The target is the NTP pyrophosphohydrolase MazG putative catalytic core domain-containing protein from unclassified Caudoviricetes.

Target sequence: MSGQLTASHAGVLLAYLENHLMELFEHYRVNGFRRDRADNALDELGGLLYGEIGSGLSPVDAILILSFITKAGTFDNAPVIDQLNEMKKQRKAEISQ

Starting antibody Fv, with heavy (H:) and light (L:) chains each numbered sequentially: VH: QVQLQHSGGGLEQPGGSLRISCAASGFTSSSPASSWVRQAPGKGLQWVSTIQGKDDTTHYADSVRGRFTVSRDTSKNMVYLQMNSLRVEDTALYYCVKTRRTRFFWGQGTLVTVSS VL: DIQMTQSPATLSVSPGETVTLSCRASQSVDILVAWYRHKAGQAPMILVSGASNRMSGAPARFSGSGYGTEFTLTITSLQSEDFAVYYCLQFLQPPNTFGQGTKVEVK

The two are predicted to dock like this:
Amino acid sequence: MSGQLTASHAGVLLAYLENHLMELFEHYRVNGFRRDRADNALDELGGLLYGEIGSGLSPVDAILILSFITKAGTFDNAPVIDQLNEMKKQRKAEISQ
Amino acid sequence: QVQLQHSGGGLEQPGGSLRISCAASGFTSSSPASSWVRQAPGKGLQWVSTIQGKDDTTHYADSVRGRFTVSRDTSKNMVYLQMNSLRVEDTALYYCVKTRRTRFFWGQGTLVTVSS
Amino acid sequence: DIQMTQSPATLSVSPGETVTLSCRASQSVDILVAWYRHKAGQAPMILVSGASNRMSGAPARFSGSGYGTEFTLTITSLQSEDFAVYYCLQFLQPPNTFGQGTKVEVK
Repeated sequence: MSGQLTASHAGVLLAYLENHLMELFEHYRVNGFRRDRADNALDELGGLLYGEIGSGLSPVDAILILSFITKAGTFDNAPVIDQLNEMKKQRKAEISQ
Repeated sequence: QVQLQHSGGGLEQPGGSLRISCAASGFTSSSPASSWVRQAPGKGLQWVSTIQGKDDTTHYADSVRGRFTVSRDTSKNMVYLQMNSLRVEDTALYYCVKTRRTRFFWGQGTLVTVSS
Repeated sequence: DIQMTQSPATLSVSPGETVTLSCRASQSVDILVAWYRHKAGQAPMILVSGASNRMSGAPARFSGSGYGTEFTLTITSLQSEDFAVYYCLQFLQPPNTFGQGTKVEVK
């Protein structure tokens, strides 16, 4: 995945999301995704945090998580938000092709 | 519920070898990183080694590098620490620690005693 | 390796007091610090992860704070089970290193 979160950014995001699991799972559900997908996204962030090769947040999950943290309004880490926005932009560019 | 079961500790002489192991249950998916952490009598916690879940990359503390080998068998959910060329200073309670996301799960530990 | 330095080494206090433990990293670890309580004969118990996120099962009297290189754990209304050794751990990168511990003992 081009433009992936760094280990530090993945850890910061993961620590936040793990304190908001019920709300995150509901956010995935109302957007038409199963809880399994949210669980997998959290595990991919863990893989990034610990430097596991092949780990990465998908652009779809980056978009879902970005909308979640934006709606919640309590996540305040600009570098993470900027990188999630970059992944969203890349997804839109791919679809336009 | 996550459970970690230790085995393989005991008494050994300097220069000898032991293999300790940790069986895991209660993990649902993904291959979490596994670590060995030890505590010598009267000392704090010391990280020993890590094996990463997806690609089996290994890391070792300088004090054990070349003597200890961490490995795993994912089909059995087992993590092993092969300890060769044992020294008296390796005497410690050895914990298996598994990491998923920001959570760390600890076993009860197994005692390794190295004395002549 | 990232060194974690805890202070004080020992803290003598009475039950019911509020205490603050400190941990300093040799380089920035962002918020990627966890705090453990370790009572003799037991496995370490995680209290806080991500600098400030109190973990499930940890009593509400524990709280963490910090960013970058400076981190604290605060214990309000100290209970008998809180007389133990406390460790901070950085998990930004392997080796995931512990501080040397702070012993909290009864005065």

All structures and binding outcomes here come from computation, not from measurement.

## H:Asp55 and L:Leu32

What happens when H:Asp55 goes to Phe and L:Leu32 to Gln? The aspartate, in CDR-H2, rests against the target's Ile53, and the leucine, in CDR-L1, against Gly11 (unprefixed residues are always the target's).

The variant is a poorer predicted binder than the starting design, our baseline. H:Phe55 still meets Ile53, but H:Gly53 loses its backbone hydrogen bond to Glu52, and H:Lys54 its salt bridge to Glu44. Polar L:Gln32 only grazes the helix around Gly11. Either mutation could be responsible.

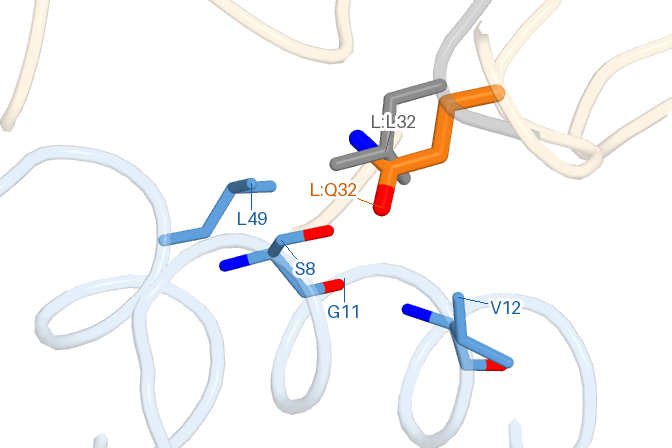
L:Leu32 to Gln near Ser8, Gly11, Val12 and Leu49, with the old side chain gray, the new one orange and target residues blue. The close-ups each come from a single predicted structure, whose polar contacts are dashed; the text follows the consensus of the predictions, so the two can differ.

## H:Gln52 and H:Thr99

How do H:Gln52 to Leu and H:Thr99 to Val fare together? The glutamine, in CDR-H2, hydrogen-bonds to the backbone of Tyr50, and the threonine, in CDR-H3, lies against the same residue.

The prediction is about level, so the baseline stays. H:Val99 keeps the packing, while H:Leu52 gives up the hydrogen bond and hardly reaches Tyr50. The effects may be small, or may cancel.

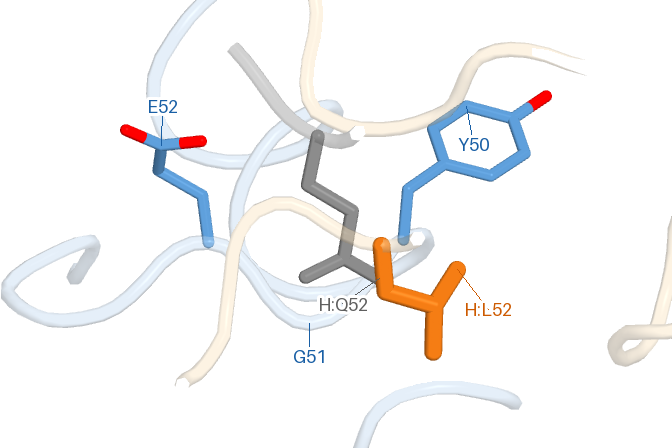
H:Gln52 to Leu beside Tyr50, Gly51 and Glu52.

## H:Pro32 and L:Pro94

What about H:Pro32 to Tyr with L:Pro94 to Phe? The first proline, in CDR-H1, just brushes Glu52, and the second, in CDR-L3, has no lasting contact with the target.

This pair is predicted to strengthen binding, and both mutations enter the baseline. H:Tyr32 makes no consistent contact and L:Phe94 only skims Tyr50, so direct contacts don't explain the gain. Removing a proline may let either loop settle differently.

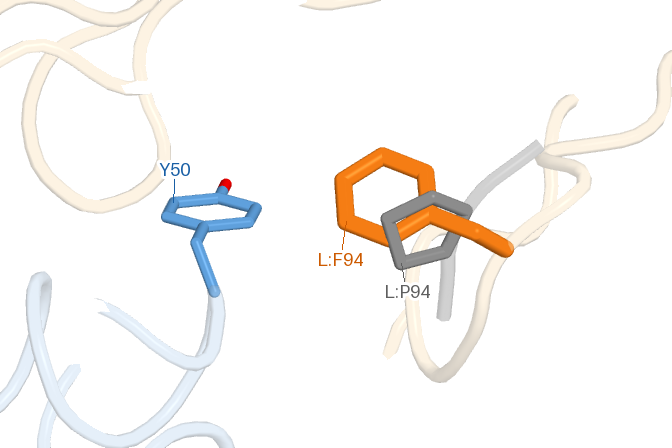
L:Pro94 to Phe near Tyr50.

## L:Phe91

What does L:Phe91 to Pro do? This CDR-L3 ring packs against Leu49.

The mutation is computed to be strongly unfavorable, and the antibody can no longer be placed on the target with confidence. Proline removes a broad hydrophobic surface and restricts the backbone, and either could unsettle the loop.

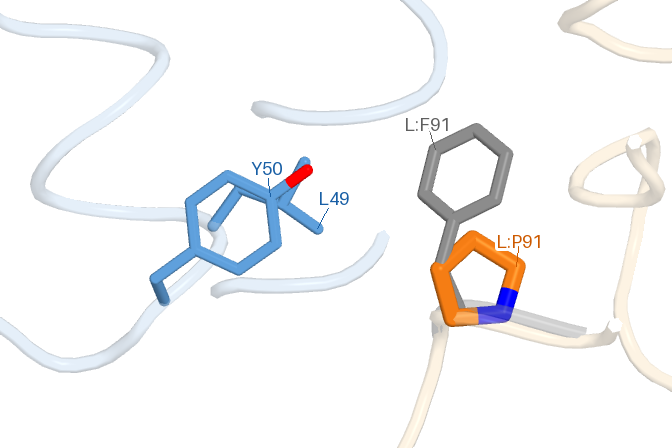
L:Phe91 to Pro near Leu49 and Tyr50, with the variant overlaid on the baseline's pose.

## L:Asp30

How does the interface respond to L:Asp30 to Tyr? The aspartate sits in CDR-L1, against Val12.

Predicted binding is essentially unchanged, and the aspartate stays. L:Tyr30 covers both Ser8 and Val12, and L:Tyr67 gains a hydrogen bond to Asn77. There seems to be room for a ring here, but extra contacts need not bring a net gain.

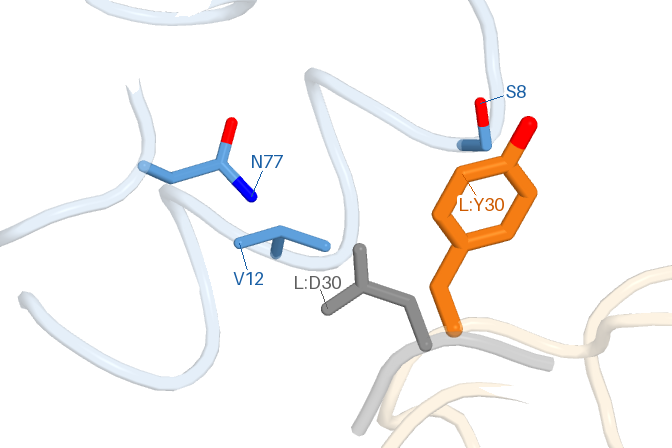
L:Asp30 to Tyr with Ser8, Val12 and Asn77.

## Glycine at H:100

What follows from H:Arg100 to Gly? This CDR-H3 arginine forms a salt bridge with Asp43.

The variant comes out far behind in the prediction, with no reliable binding pose. Glycine removes the positive charge facing an acidic helix, and it may also make the loop too flexible.

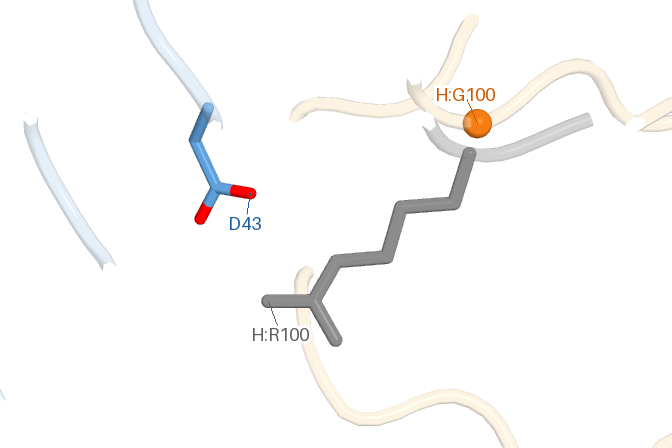
H:Arg100 to Gly opposite Asp43.

## Methionine at H:100

And H:Arg100 to Met? This puts a long, uncharged side chain in place of the one that pairs with Asp43.

It is predicted to weaken binding, though less than glycine does. The salt bridge is gone, and H:Met100 merely grazes Glu18. Together the two variants suggest that both the charge and the body of the side chain contribute.

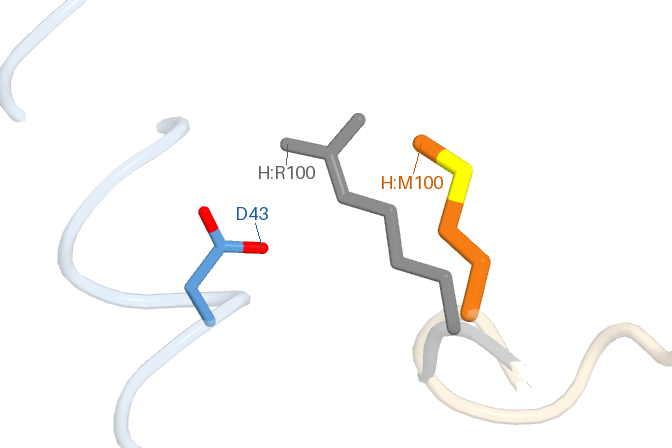
H:Arg100 to Met opposite Asp43.

## H:Asp55 and H:Arg101

What if H:Asp55 goes to Phe and H:Arg101 to His? In this baseline, the aspartate packs against Ile53 and hydrogen-bonds to its backbone. The CDR-H3 arginine lies along Leu14, Glu18 and Leu42, forms salt bridges with Asp39 and Asp43, and hydrogen-bonds to Tyr50 through its own backbone.

The result is a much poorer predicted binder. H:His101 keeps the packing and hydrogen-bonds to Glu18 and Asp43, but forms no salt bridges, although H:Arg100 picks up Asp39. H:Phe55 makes only slight contact, and the links from H:Gly53 to Glu52 and H:Lys54 to Glu44 disappear again. Both loops probably share the cost.

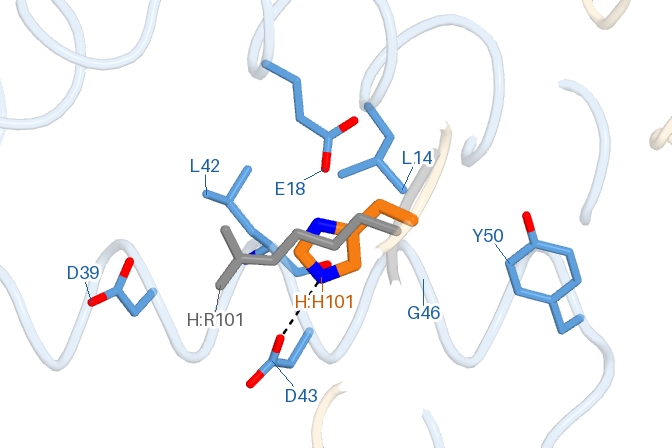
H:Arg101 to His among Leu14, Glu18, Asp39, Leu42, Asp43, Gly46 and Tyr50.

## H:Arg100 and L:Asn53

Where does H:Arg100 to Lys with L:Asn53 to Leu lead? The arginine pairs with Asp43. The asparagine, in CDR-L2, hydrogen-bonds to the backbone of Ala15 and rests on Asn19.

The combination is computed to be highly unfavorable. H:Lys100 preserves the salt bridge, and L:Leu53 packs against Ala15 and Asn19 but cannot supply the hydrogen bond. That loss is a plausible cause, though lysine may also be an imperfect substitute for arginine.

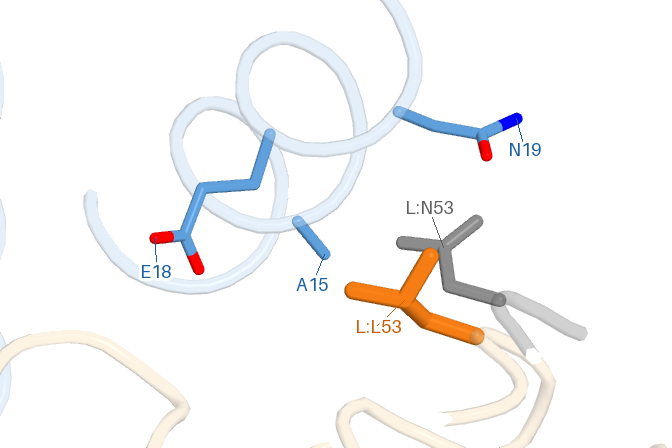
L:Asn53 to Leu beside Ala15, Glu18 and Asn19.

## H:Asp55 and L:Phe94

What comes of H:Asp55 to Trp and L:Phe94 to Met? The aspartate holds the backbone of Ile53, while the phenylalanine lightly touches Tyr50.

This variant falls behind in the prediction. H:Trp55 packs against Ile53 without the hydrogen bond, and L:Met94 has no persistent contact. H:Gly53 and H:Lys54 lose the same polar links as with phenylalanine at H:55, hinting that a bulky ring disturbs CDR-H2, although the methionine may contribute too.

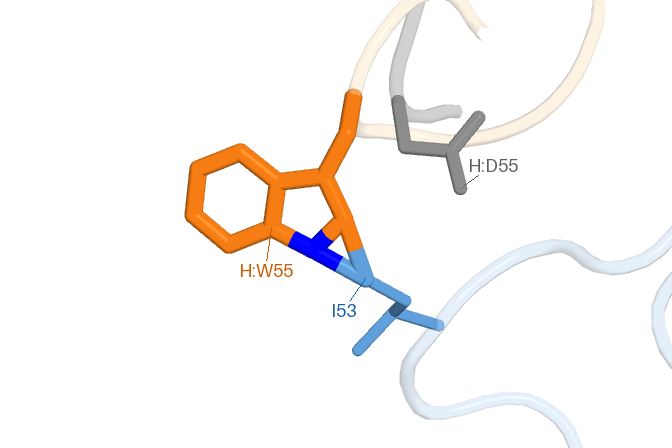
H:Asp55 to Trp at Ile53, with the baseline overlaid on the variant's pose.

## H:Thr99 and L:Gln93

How does H:Thr99 to Val do alongside L:Gln93 to Asn? The threonine packs against Tyr50, and the CDR-L3 glutamine makes no regular contact with the target.

The variant is a better predicted binder and becomes the baseline. H:Val99 stays on Tyr50, which L:Phe91 now also packs against, while L:Asn93 remains off the target. Trading a hydroxyl for a methyl may suit the aromatic neighbor, or the asparagine may adjust CDR-L3. The pair doesn't separate these explanations.

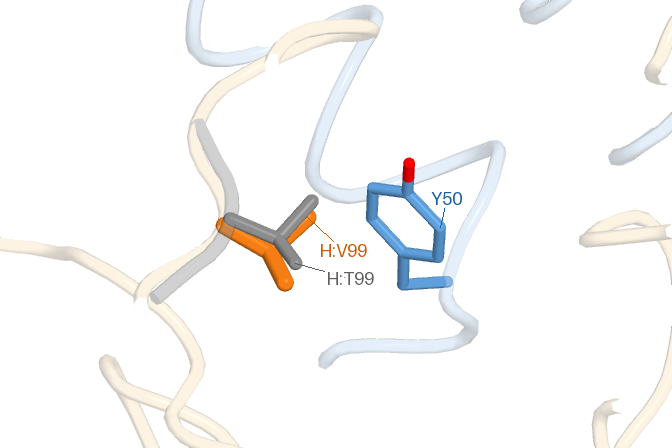
H:Thr99 to Val against Tyr50.

## L:Leu92

What is the effect of L:Leu92 to Met? This CDR-L3 leucine sits against Ser8.

Modest as it looks, the mutation is predicted to weaken binding sharply. L:Met92 still meets Ser8, and CDR-H2 gains contacts with Glu52, but L:Asn53 loses its hydrogen bond to Ala15 and L:Phe91 leaves Tyr50. The longer, unbranched side chain may shift how the light chain sits.

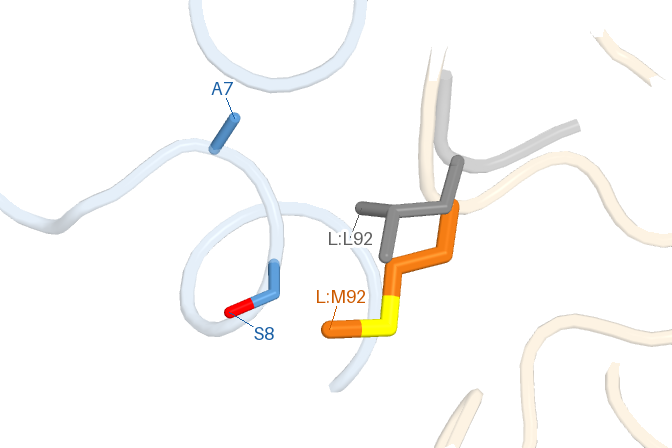
L:Leu92 to Met near Ala7 and Ser8.

## L:Asp30 and L:Phe91

What happens with L:Asp30 to Ala and L:Phe91 to Tyr? The aspartate touches Val12, and the phenylalanine packs against both Leu49 and Tyr50.

The pair comes out well behind in the prediction. L:Ala30 only brushes Ser8, L:Tyr91 keeps Leu49 but loses Tyr50, and the hydrogen bond from L:Asn53 to Ala15 breaks. The added hydroxyl may fit this hydrophobic spot poorly, but the lost packing at L:30 could matter as well.

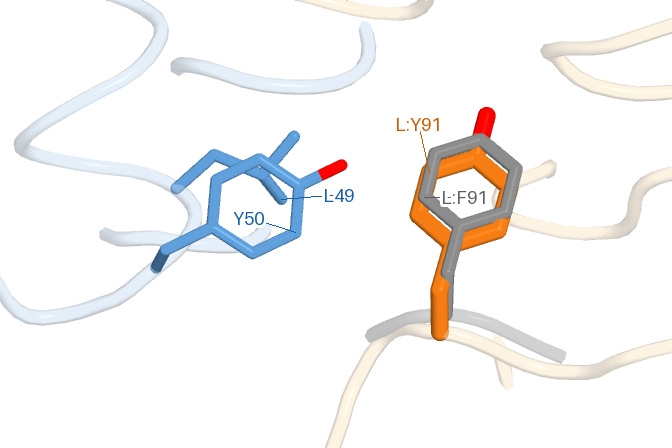
L:Phe91 to Tyr beside Leu49 and Tyr50.

## H:Asp55 and H:Arg101 again

What about H:Asp55 to Arg with H:Arg101 to Tyr? The aspartate bonds to the backbone of Ile53, and the original arginine bridges Asp39 and Asp43 while lying across Leu14, Glu18 and Leu42.

This is a far poorer predicted binder. H:Tyr101 retains the packing but none of the polar bonds, and H:Arg55 scarcely reaches Glu52. H:Gly53 and L:Asn53 also lose their hydrogen bonds. As with histidine, filling the space at H:101 seems not to replace the charge, though both variants also alter H:55.

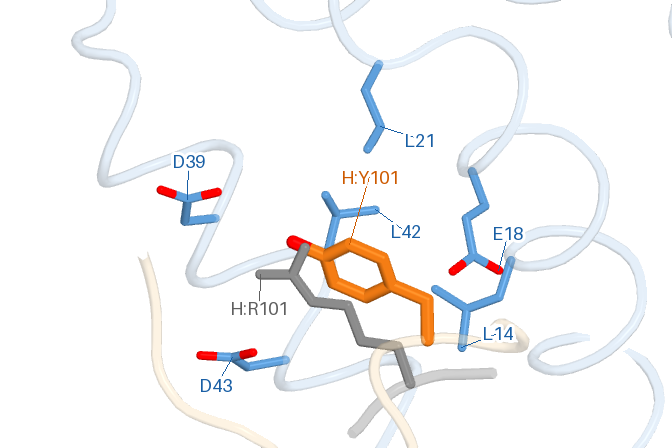
H:Arg101 to Tyr among Leu14, Glu18, Leu21, Asp39, Leu42 and Asp43.

## H:Gln52

What does H:Gln52 to Leu do on its own? In the current baseline, the glutamine packs against Tyr50 and Glu52 and hydrogen-bonds to the Tyr50 backbone.

The mutation is computed to be favorable and is kept. H:Leu52 gives up the hydrogen bond but packs against both residues, whereas in the earlier variant it hardly reached Tyr50. The mutations adopted since then may position it so that hydrophobic contact outweighs the lost bond.

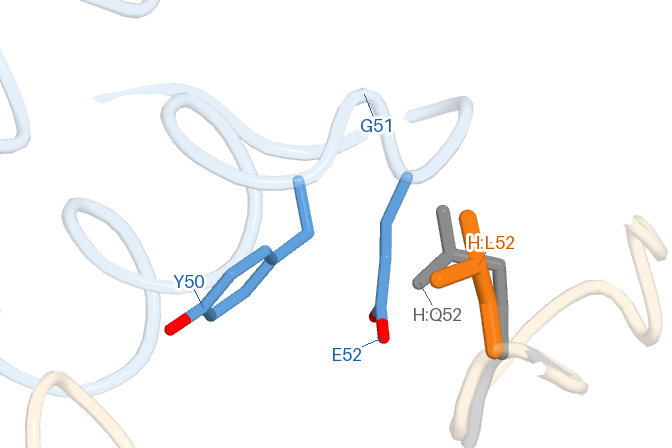
H:Gln52 to Leu against Tyr50, Gly51 and Glu52.

## What the predictions favor

That variant is the best overall, a much better predicted binder than the start, with a confidently modelled interface. It carries H:Pro32 to Tyr, H:Gln52 to Leu, H:Thr99 to Val, L:Gln93 to Asn and L:Pro94 to Phe.

Final sequence: VH: QVQLQHSGGGLEQPGGSLRISCAASGFTSSSYASSWVRQAPGKGLQWVSTILGKDDTTHYADSVRGRFTVSRDTSKNMVYLQMNSLRVEDTALYYCVKVRRTRFFWGQGTLVTVSS VL: DIQMTQSPATLSVSPGETVTLSCRASQSVDILVAWYRHKAGQAPMILVSGASNRMSGAPARFSGSGYGTEFTLTITSLQSEDFAVYYCLQFLNFPNTFGQGTKVEVK

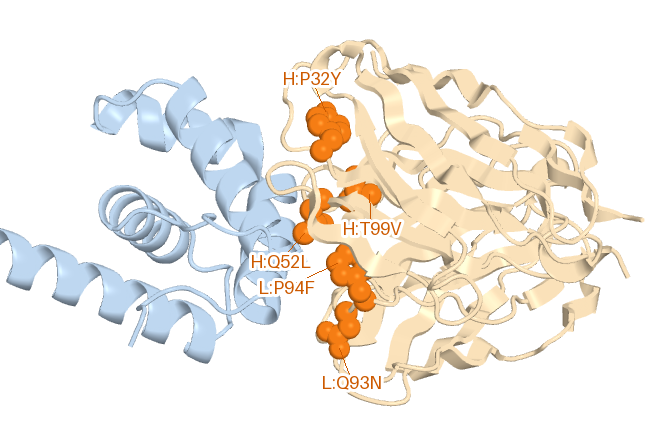
The final complex, with the target pale blue, the binder pale orange and side chains that differ from the start as orange spheres.

The predictions favor positive charge facing the target's acidic residues: H:Arg100 at Asp43, H:Arg101 at Asp39 and Asp43, H:Arg103 at Glu18, and H:Lys54 at Glu44. Around Leu49 and Tyr50 they favor hydrophobic side chains, namely H:Leu52, H:Val99 and L:Phe91, and along Ser8 and Gly11 they favor L:Leu92 and L:Leu32.

The better predicted designs also keep small polar side chains that hydrogen-bond to the target: H:Asp55 to the Ile53 backbone, L:Asn53 to the Ala15 backbone, and H:Thr102 to Glu18. L:30 accepts either aspartate or tyrosine.

The clearest things to avoid are glycine or methionine at H:100, proline at L:91 and methionine at L:92. Bulky residues at H:55, rings at H:101, leucine at L:53 and tyrosine at L:91 also look unfavorable in the predictions, though each appears only alongside another mutation.